The binder covers a patch of strands and loops on the ferredoxin subunit of 3-phenylpropionate/cinnamic acid dioxygenase from Alphaproteobacteria, a surface that mixes aromatic, aliphatic and charged side chains.

Target sequence: MADHIICRTDEIAEGAARRVEIGGRVIAIFNLGHRFAAITNRCPHEGAELCHGKVAAFISADGPGDYRTEDEKIMVRCPWHGWEFDLANGRSYCDPNRMRVKTFDVEVKPGETLAEGPYQAEIFEVRTEDDYVVLSI

Starting binder, a 91-residue minibinder: MKQIEIVIRYLYFLKNKRESLIHDNYITGKGGLSKEEVKEEEKNLVKEMKAAIKYLKKLKPEFEKEEEEAKKFENMPEYEELYKELNKILQ

Folding the sequences together gives this model.
Amino acid sequence: MADHIICRTDEIAEGAARRVEIGGRVIAIFNLGHRFAAITNRCPHEGAELCHGKVAAFISADGPGDYRTEDEKIMVRCPWHGWEFDLANGRSYCDPNRMRVKTFDVEVKPGETLAEGPYQAEIFEVRTEDDYVVLSI
Amino acid sequence: MKQIEIVIRYLYFLKNKRESLIHDNYITGKGGLSKEEVKEEEKNLVKEMKAAIKYLKKLKPEFEKEEEEAKKFENMPEYEELYKELNKILQ
């Protein structure tokens, strides 16, 4: 397992995603506001890129006209056919055992920590005043 | 606008749940339901789709005051695909 410095946190807008490719894997990284999530960037249904999907709270219904959202449960909706996957565990609501995506550990680390660490970021310089998205594979 | 989006997302859920029902019981057989149970569950899903569509139609008159946003919503590619799929199911 290795840590990869991806970008500054402000390079991914809240509710938006960034597509990254590391070691032959294509991963979608989502900014959820107070945290980030990372999943395989391929919808298992027909292969759509999930980085183009929309992020929203889970919806349930108790009957016609009685719809609720669960703000603690954040889904990404596939742009092609509307399959929704829980960004915490990668499982779809409709078919969680068959229709799911792999999740990856992603965290925010301050530049102060990374500037002294063993990270090999040849693409850009780490600034001590910034926060960075770090993906563990 | 938020209510319309919620109902559209729920219609996608119902459509995809029907696809899963068919796949798990007619294609792979791993779903564990009899043919009669699958028909009953599909009938229930179709009933829920019709009820959600009826509710969505009630919301459109309230939206006509914001006509520009309603037209934008109706013409989005995601909703066009949903309508095509629902028409196939509900014939």

All structures and binding outcomes here are computed, not measured. Every replacement is made in the binder, and each design is compared with the reference, the best design so far, initially the starting binder.

## Design 1

Problem: After glutamate 19 to methionine, does predicted binding go down?

Solution: Yes, sharply. Glu19, on helix 1, hydrogen-bonds to target His45, whereas methionine only grazes target Trp83. Binder Asn16 also loses its bond to Trp83. This spot probably suits a polar side chain.

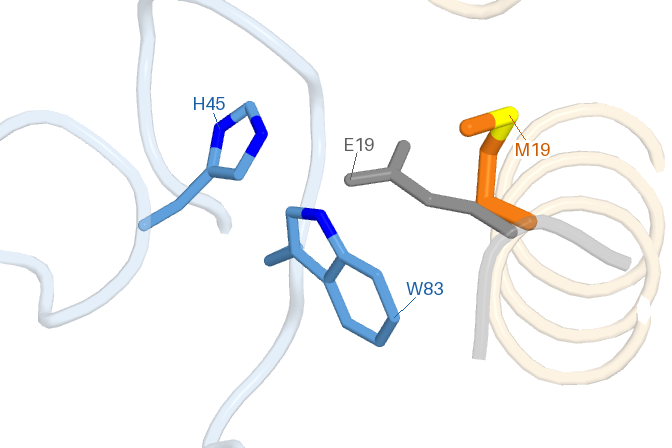
Glutamate 19 to methionine (old side chain gray, new orange), with target His45 and Trp83 in blue. Each close-up shows one of several predicted models, with close polar atoms joined by dashes; the text follows the consensus of the predictions, so the two can differ.

## Design 2

Problem: Are lysine 15 to arginine, alanine 51 to threonine and glutamate 81 to glutamine together expected to enhance or reduce affinity?

Solution: Neither, so the reference stays. Arginine keeps the hydrogen bond to target His81's backbone, and threonine still rests on target Pro64. Position 81 gives up only faint contacts.

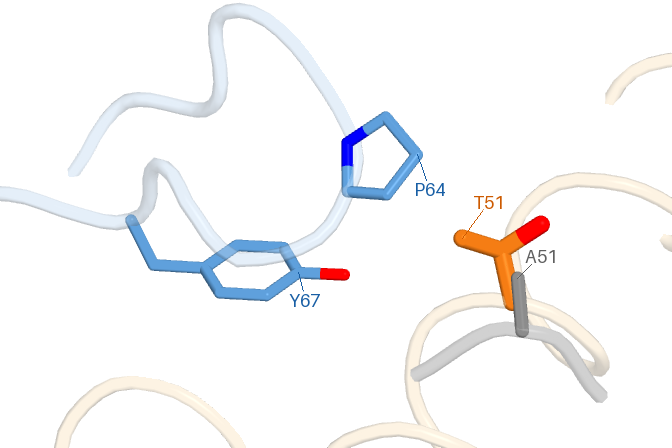
Alanine 51 to threonine, with target Pro64 and Tyr67.

## Design 3

Problem: What is the net effect of asparagine 87 to phenylalanine on predicted binding?

Solution: Essentially none, and it is not kept. Neither side chain at this helix 4 position makes lasting contact with the target.

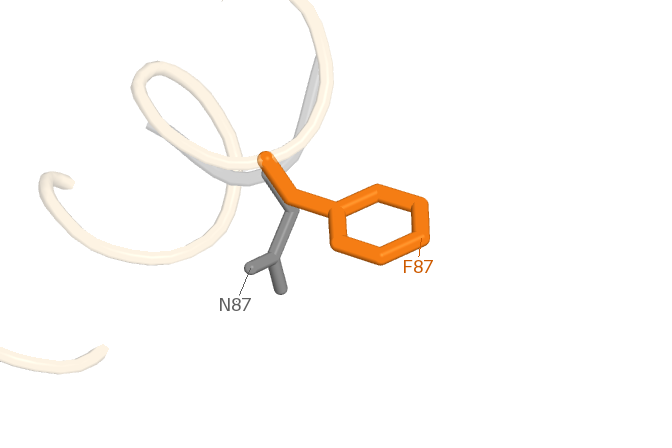
Asparagine 87 to phenylalanine, with no target residue near enough to draw.

## Design 4

Problem: Imagine the reference with only lysine 17 to valine. How does its predicted affinity compare?

Solution: It is far lower. Lysine only brushes target Cys94, while valine packs against it, so the contacts do not explain the drop. Valine's weaker preference for helices may contribute.

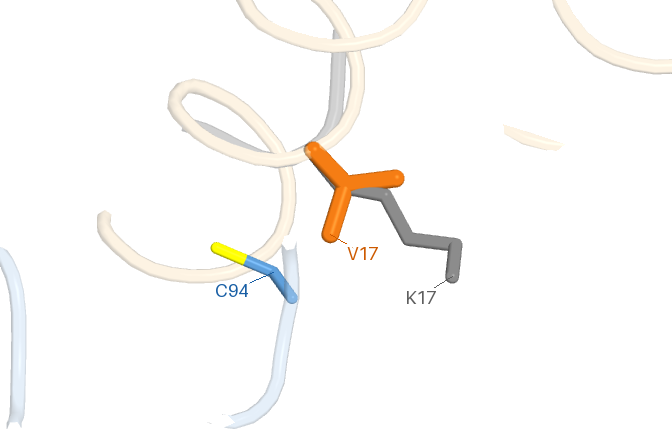
Lysine 17 to valine, with target Cys94.

## Design 5

Problem: With phenylalanine 13 to aspartate, glutamate 19 to lysine and serine 20 to glutamate, is the binder predicted to be less sticky?

Solution: Yes, much less. Asp13 loses the packing on target Cys94 and lies near target Glu84, Glu20 sits beside target Asp95, and Lys19 drops the bond to target His45. Repulsion between acids and the missing bond may both matter.

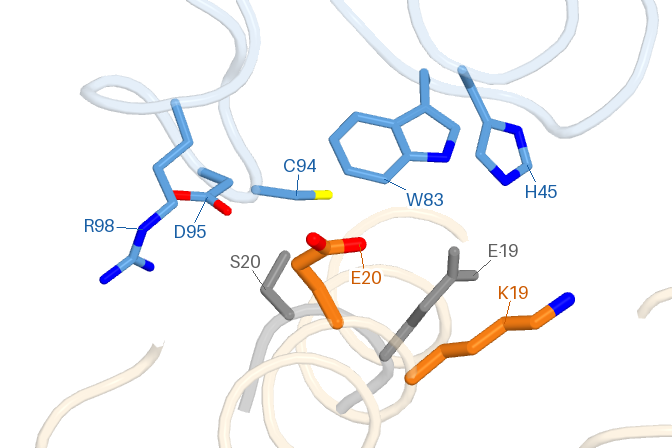
Serine 20 to glutamate and glutamate 19 to lysine, with target His45, Trp83, Cys94, Asp95 and Arg98.

## Design 6

Problem: After arginine 9 to glutamate, tyrosine 55 to glutamate and methionine 76 to arginine, does modelled binding fall?

Solution: Yes. Arg9 hydrogen-bonds to target Ala57's backbone, packs on target Ile59 and pairs with target Glu84. Glutamate trades these for salt bridges to target Lys54 and Arg77 but faces Glu84's like charge, plausibly a poor exchange. Position 55 keeps its partners, and 76 has little contact to lose.

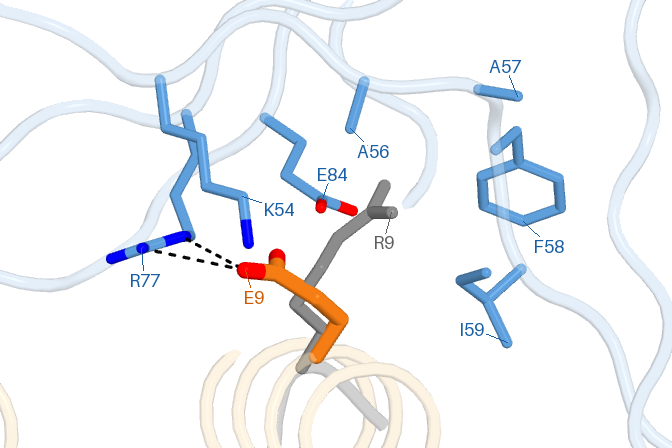
Arginine 9 to glutamate, with target residues including Lys54, Arg77 and Glu84.

## Design 7

Problem: Are phenylalanine 13 to tyrosine, lysine 17 to tryptophan and serine 20 to arginine expected to enhance or reduce affinity?

Solution: To reduce it greatly. Three larger side chains may crowd the target's Tyr93 to Asp95 loop, but the binder's placement is too uncertain to tell.

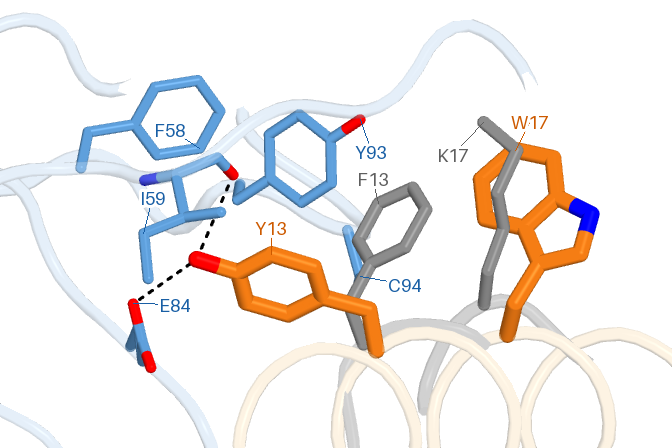
Phenylalanine 13 to tyrosine and lysine 17 to tryptophan, with target residues including Tyr93 and Cys94.

## Design 8

Problem: What net effect is predicted for arginine 9 to leucine, lysine 17 to aspartate and glutamate 19 to aspartate?

Solution: A large loss, with no reliable docking position. Leucine cannot form arginine's polar bonds, and the shorter Asp19 might not reach target His45, but no single cause can be isolated.

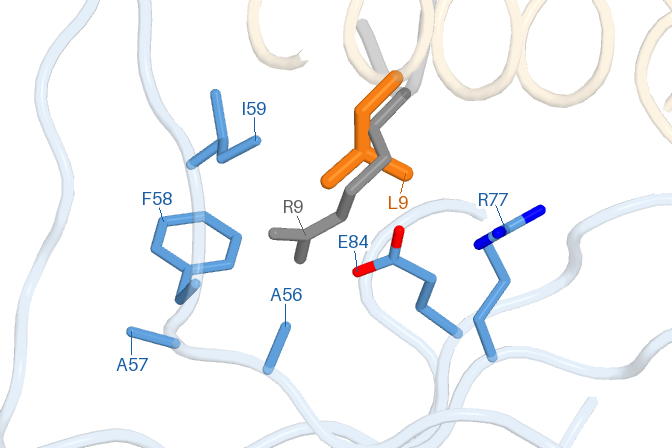
Arginine 9 to leucine, laid onto the earlier design's pose, with target residues including Ala57, Ile59 and Glu84.

## Design 9

Problem: Imagine arginine 9 to methionine, serine 20 to histidine and glutamate 81 to aspartate. How does predicted affinity compare?

Solution: It is far lower. The binder shifts, and Met9 keeps only the packing on target Ile59. His20 leaves target Asp95 for His81, Trp83 and Cys94, while binder Asp81 has no lasting partner. The new contacts apparently fail to repay the lost ones.

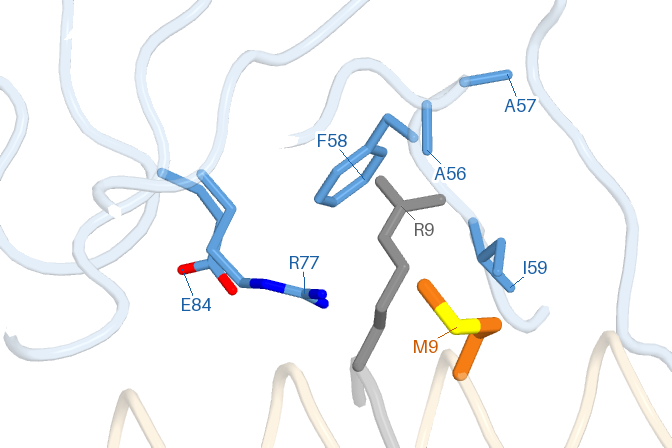
Arginine 9 to methionine, with target residues including Ala57, Ile59 and Glu84.

## Design 10

Problem: With valine 7 to alanine, tyrosine 55 to isoleucine and glutamate 78 to glutamine, is the binder predicted to be less sticky?

Solution: No, about equally sticky, so the reference stays. Positions 7 and 55 largely release target Tyr67, while Gln78 gains hydrogen bonds to the backbone of target Pro79 and Trp80. Gains and losses may cancel.

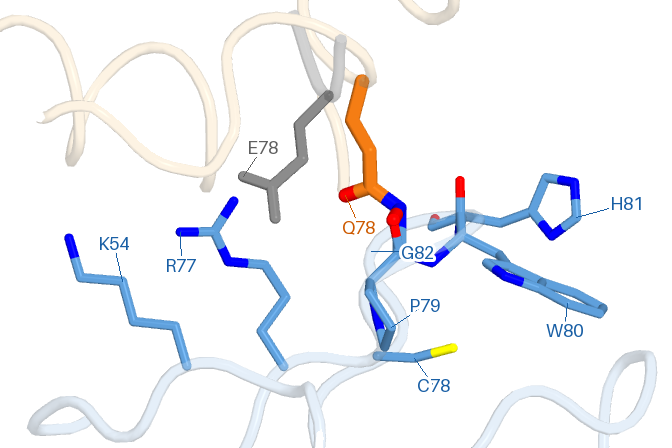
Glutamate 78 to glutamine, with target residues including Arg77, Pro79 and Trp80.

## Design 11

Problem: After valine 7 to leucine, phenylalanine 13 to isoleucine and asparagine 16 to leucine, does predicted binding go down?

Solution: No, it stays level, and none is kept. Leu7 still meets target Tyr67, and Ile13 target Tyr93 and Cys94. Leu16 gives up asparagine's hydrogen bonds but stays against target Trp83 and Cys94, so nonpolar packing may compensate. Binder Glu19's bond to target His45 also disappears, suggesting it is not always indispensable.

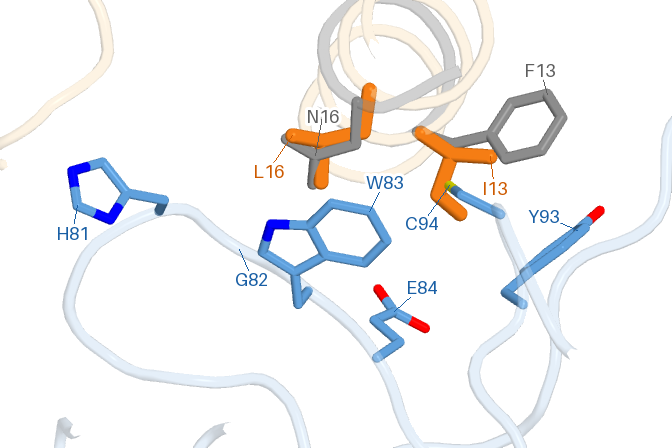
Asparagine 16 to leucine and phenylalanine 13 to isoleucine, with target residues including Trp83, Tyr93 and Cys94.

## Design 12

Problem: Is tyrosine 10 to histidine expected to enhance or reduce affinity?

Solution: To enhance it, and this design becomes the reference. Both rings pack on target Ala61 and Tyr67. Elsewhere, binder Glu5 pairs with target Arg77 and binder Lys17 bonds to target Cys94's backbone, while two other hydrogen bonds disappear. The smaller ring may let helix 1 settle better.

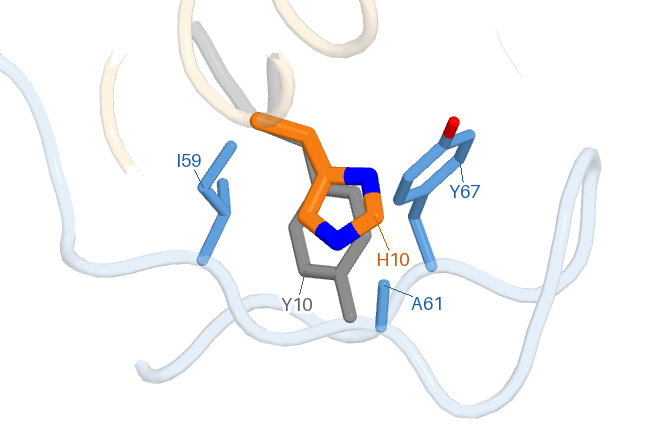
Tyrosine 10 to histidine, with target Ile59, Ala61 and Tyr67.

## Design 13

Problem: What net effect is predicted for aspartate 24 to asparagine, lysine 65 to glutamate and asparagine 87 to phenylalanine?

Solution: A gain, and all three carry forward. Asp24 pairs with target Arg98 but sits near the like-charged target Asp95, whereas neutral asparagine hydrogen-bonds to both. This is the likeliest cause, since positions 65 and 87 lie off the interface, though it is not tested alone.

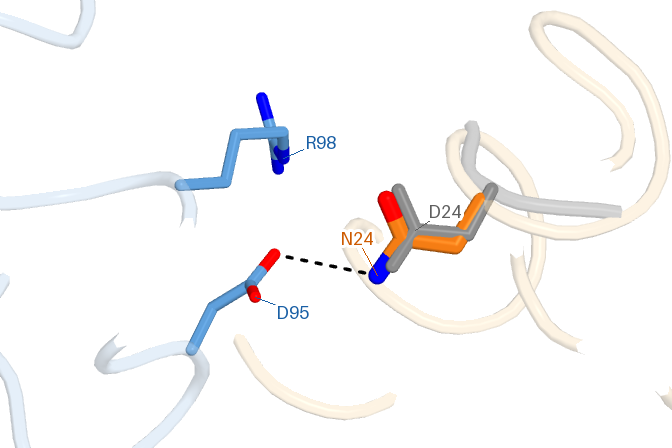
Aspartate 24 to asparagine, with target Asp95 and Arg98.

## Design 14

Problem: Imagine the reference with only phenylalanine 13 to methionine. How does predicted affinity compare?

Solution: It is comparable, so phenylalanine stays. Methionine preserves the packing on target Tyr93 and Cys94 and adds target Ile59, suggesting that a nonpolar side chain here need not be aromatic.

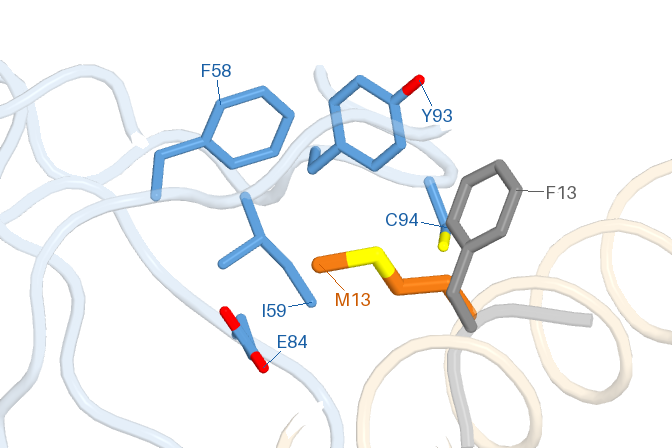
Phenylalanine 13 to methionine, with target residues including Ile59, Tyr93 and Cys94.

## Design 15

Problem: With tyrosine 12 to isoleucine, proline 61 to glutamate and tyrosine 83 to leucine, is the binder predicted to be less sticky?

Solution: No, stickier, and this becomes the reference. Ile12 keeps target Gly82 but releases target His81, while positions 61 and 83 stay off the interface. Binder Glu78 now forms a salt bridge with target Arg77 and a backbone hydrogen bond with target Pro79. The smaller residue 12 may let helix 4 approach, though any of the three could contribute.

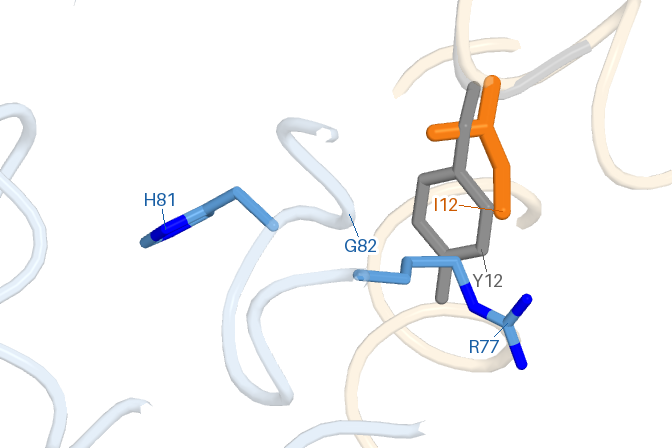
Tyrosine 12 to isoleucine, with target Arg77, His81 and Gly82.

## Design 16

Problem: After arginine 9 to isoleucine, alanine 51 to glycine and glutamate 81 to glycine, does modelled binding fall?

Solution: Yes. Ile9 packs on target Ile59 and Arg77 but cannot bond to target Ala57 or Glu84. The glycines weaken contact with target Pro64, remove it with target His81, and may loosen their helices.

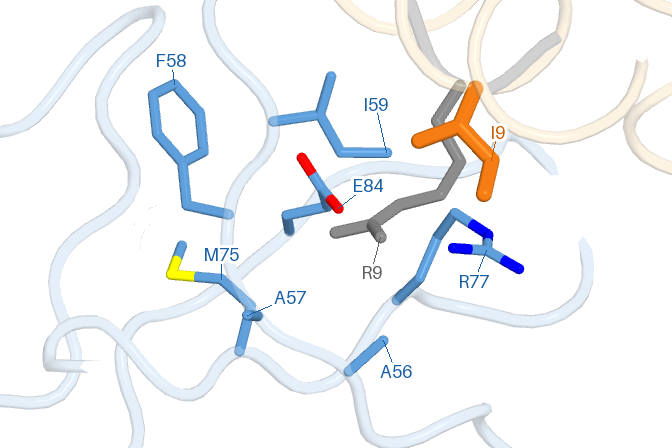
Arginine 9 to isoleucine, with target residues including Ile59, Arg77 and Glu84.

## Design 17

Problem: Are isoleucine 6 to valine, alanine 52 to serine and glutamate 78 to glycine expected to enhance or reduce affinity?

Solution: To reduce it greatly. Val6 retains target Ile59 and Tyr67, and position 52 remains peripheral. Gly78 loses the bonds to target Arg77 and Pro79 and most of the nearby packing, making it the main suspect.

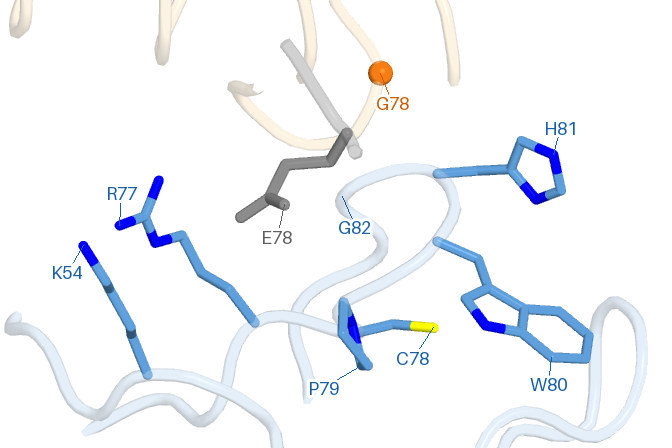
Glutamate 78 to glycine, with target residues including Arg77, Pro79 and His81.

## Design 18

Problem: What net effect is predicted for methionine 1 to leucine, arginine 9 to phenylalanine and glutamate 78 to lysine?

Solution: A large loss. Leu1 leaves target Ile59, and Phe9 offers packing without polar bonds. Lys78 holds none of glutamate's contacts, perhaps because target Arg77 repels it.

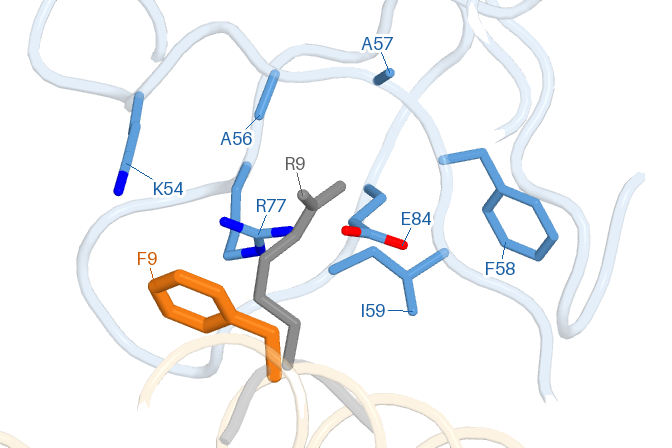
Arginine 9 to phenylalanine, with target residues including Ile59, Arg77 and Glu84.

## Design 19

Problem: Imagine the reference with only asparagine 16 to glutamine. How does predicted affinity compare?

Solution: It is lower. Glutamine still bonds to target His81's backbone and packs on target Trp83, but binder Lys15 and Lys17 lose their bonds to the backbone of target His81 and Cys94. Its extra length, which the tolerated leucine lacks, may displace these neighbours.

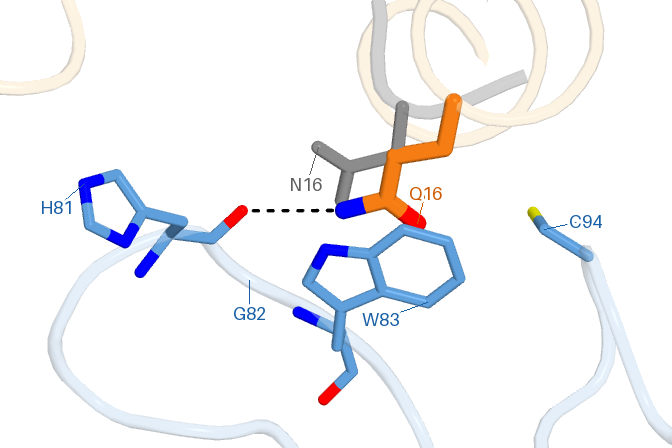
Asparagine 16 to glutamine, with target His81, Gly82, Trp83 and Cys94.

## The resulting binder

Design 15 is the best overall, predicted to bind far better than the start through a confidently modelled interface. It carries the replacements from designs 12, 13 and 15.

Final sequence: MKQIEIVIRHLIFLKNKRESLIHNNYITGKGGLSKEEVKEEEKNLVKEMKAAIKYLKKLKEEFEEEEEEAKKFENMPEYEELLKELFKILQ

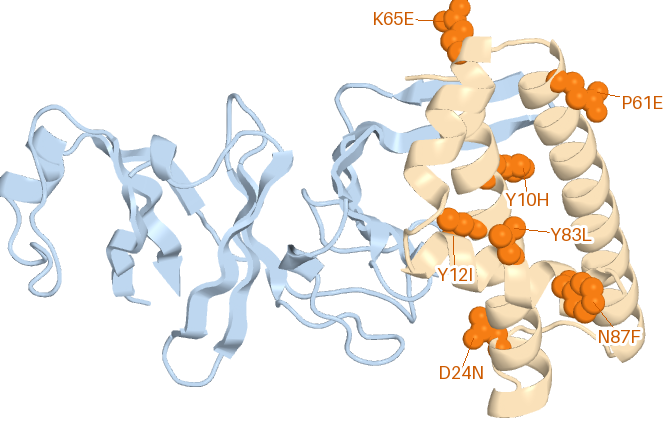
The final complex, with the target pale blue, the binder pale orange and side chains that differ from the start as orange spheres.

## What this target wants

The predictions favor an interface carried mainly by binder helix 1. Ile6, Val7 and His10, helped by Ala51 and Tyr55 on helix 2, cover the target surface from Ile59 to Tyr67, and histidine outperforms tyrosine at position 10. Position 13 suits a nonpolar side chain against target Tyr93 and Cys94, and position 12 accommodates isoleucine against target Gly82.

Among polar contacts, they favor Arg9 for target Ala57 and Glu84. Every design replacing it fares worse, though always alongside other replacements. They also favor Lys15 and Asn16 beside target His81, Lys17 beside target Cys94, Glu19 toward target His45, small Ser20 at target Asp95, and neutral Asn24 between target Asp95 and Arg98. On helix 4, Glu78 complements target Arg77, with glutamine tolerated in an earlier design.

The clearest replacements to avoid, each predicted to weaken binding alone, are glutamine at 16, valine at 17 and methionine at 19. Designs with acids at 13 and 20, or with glycine or lysine at 78, also fare poorly, although there the blame is shared.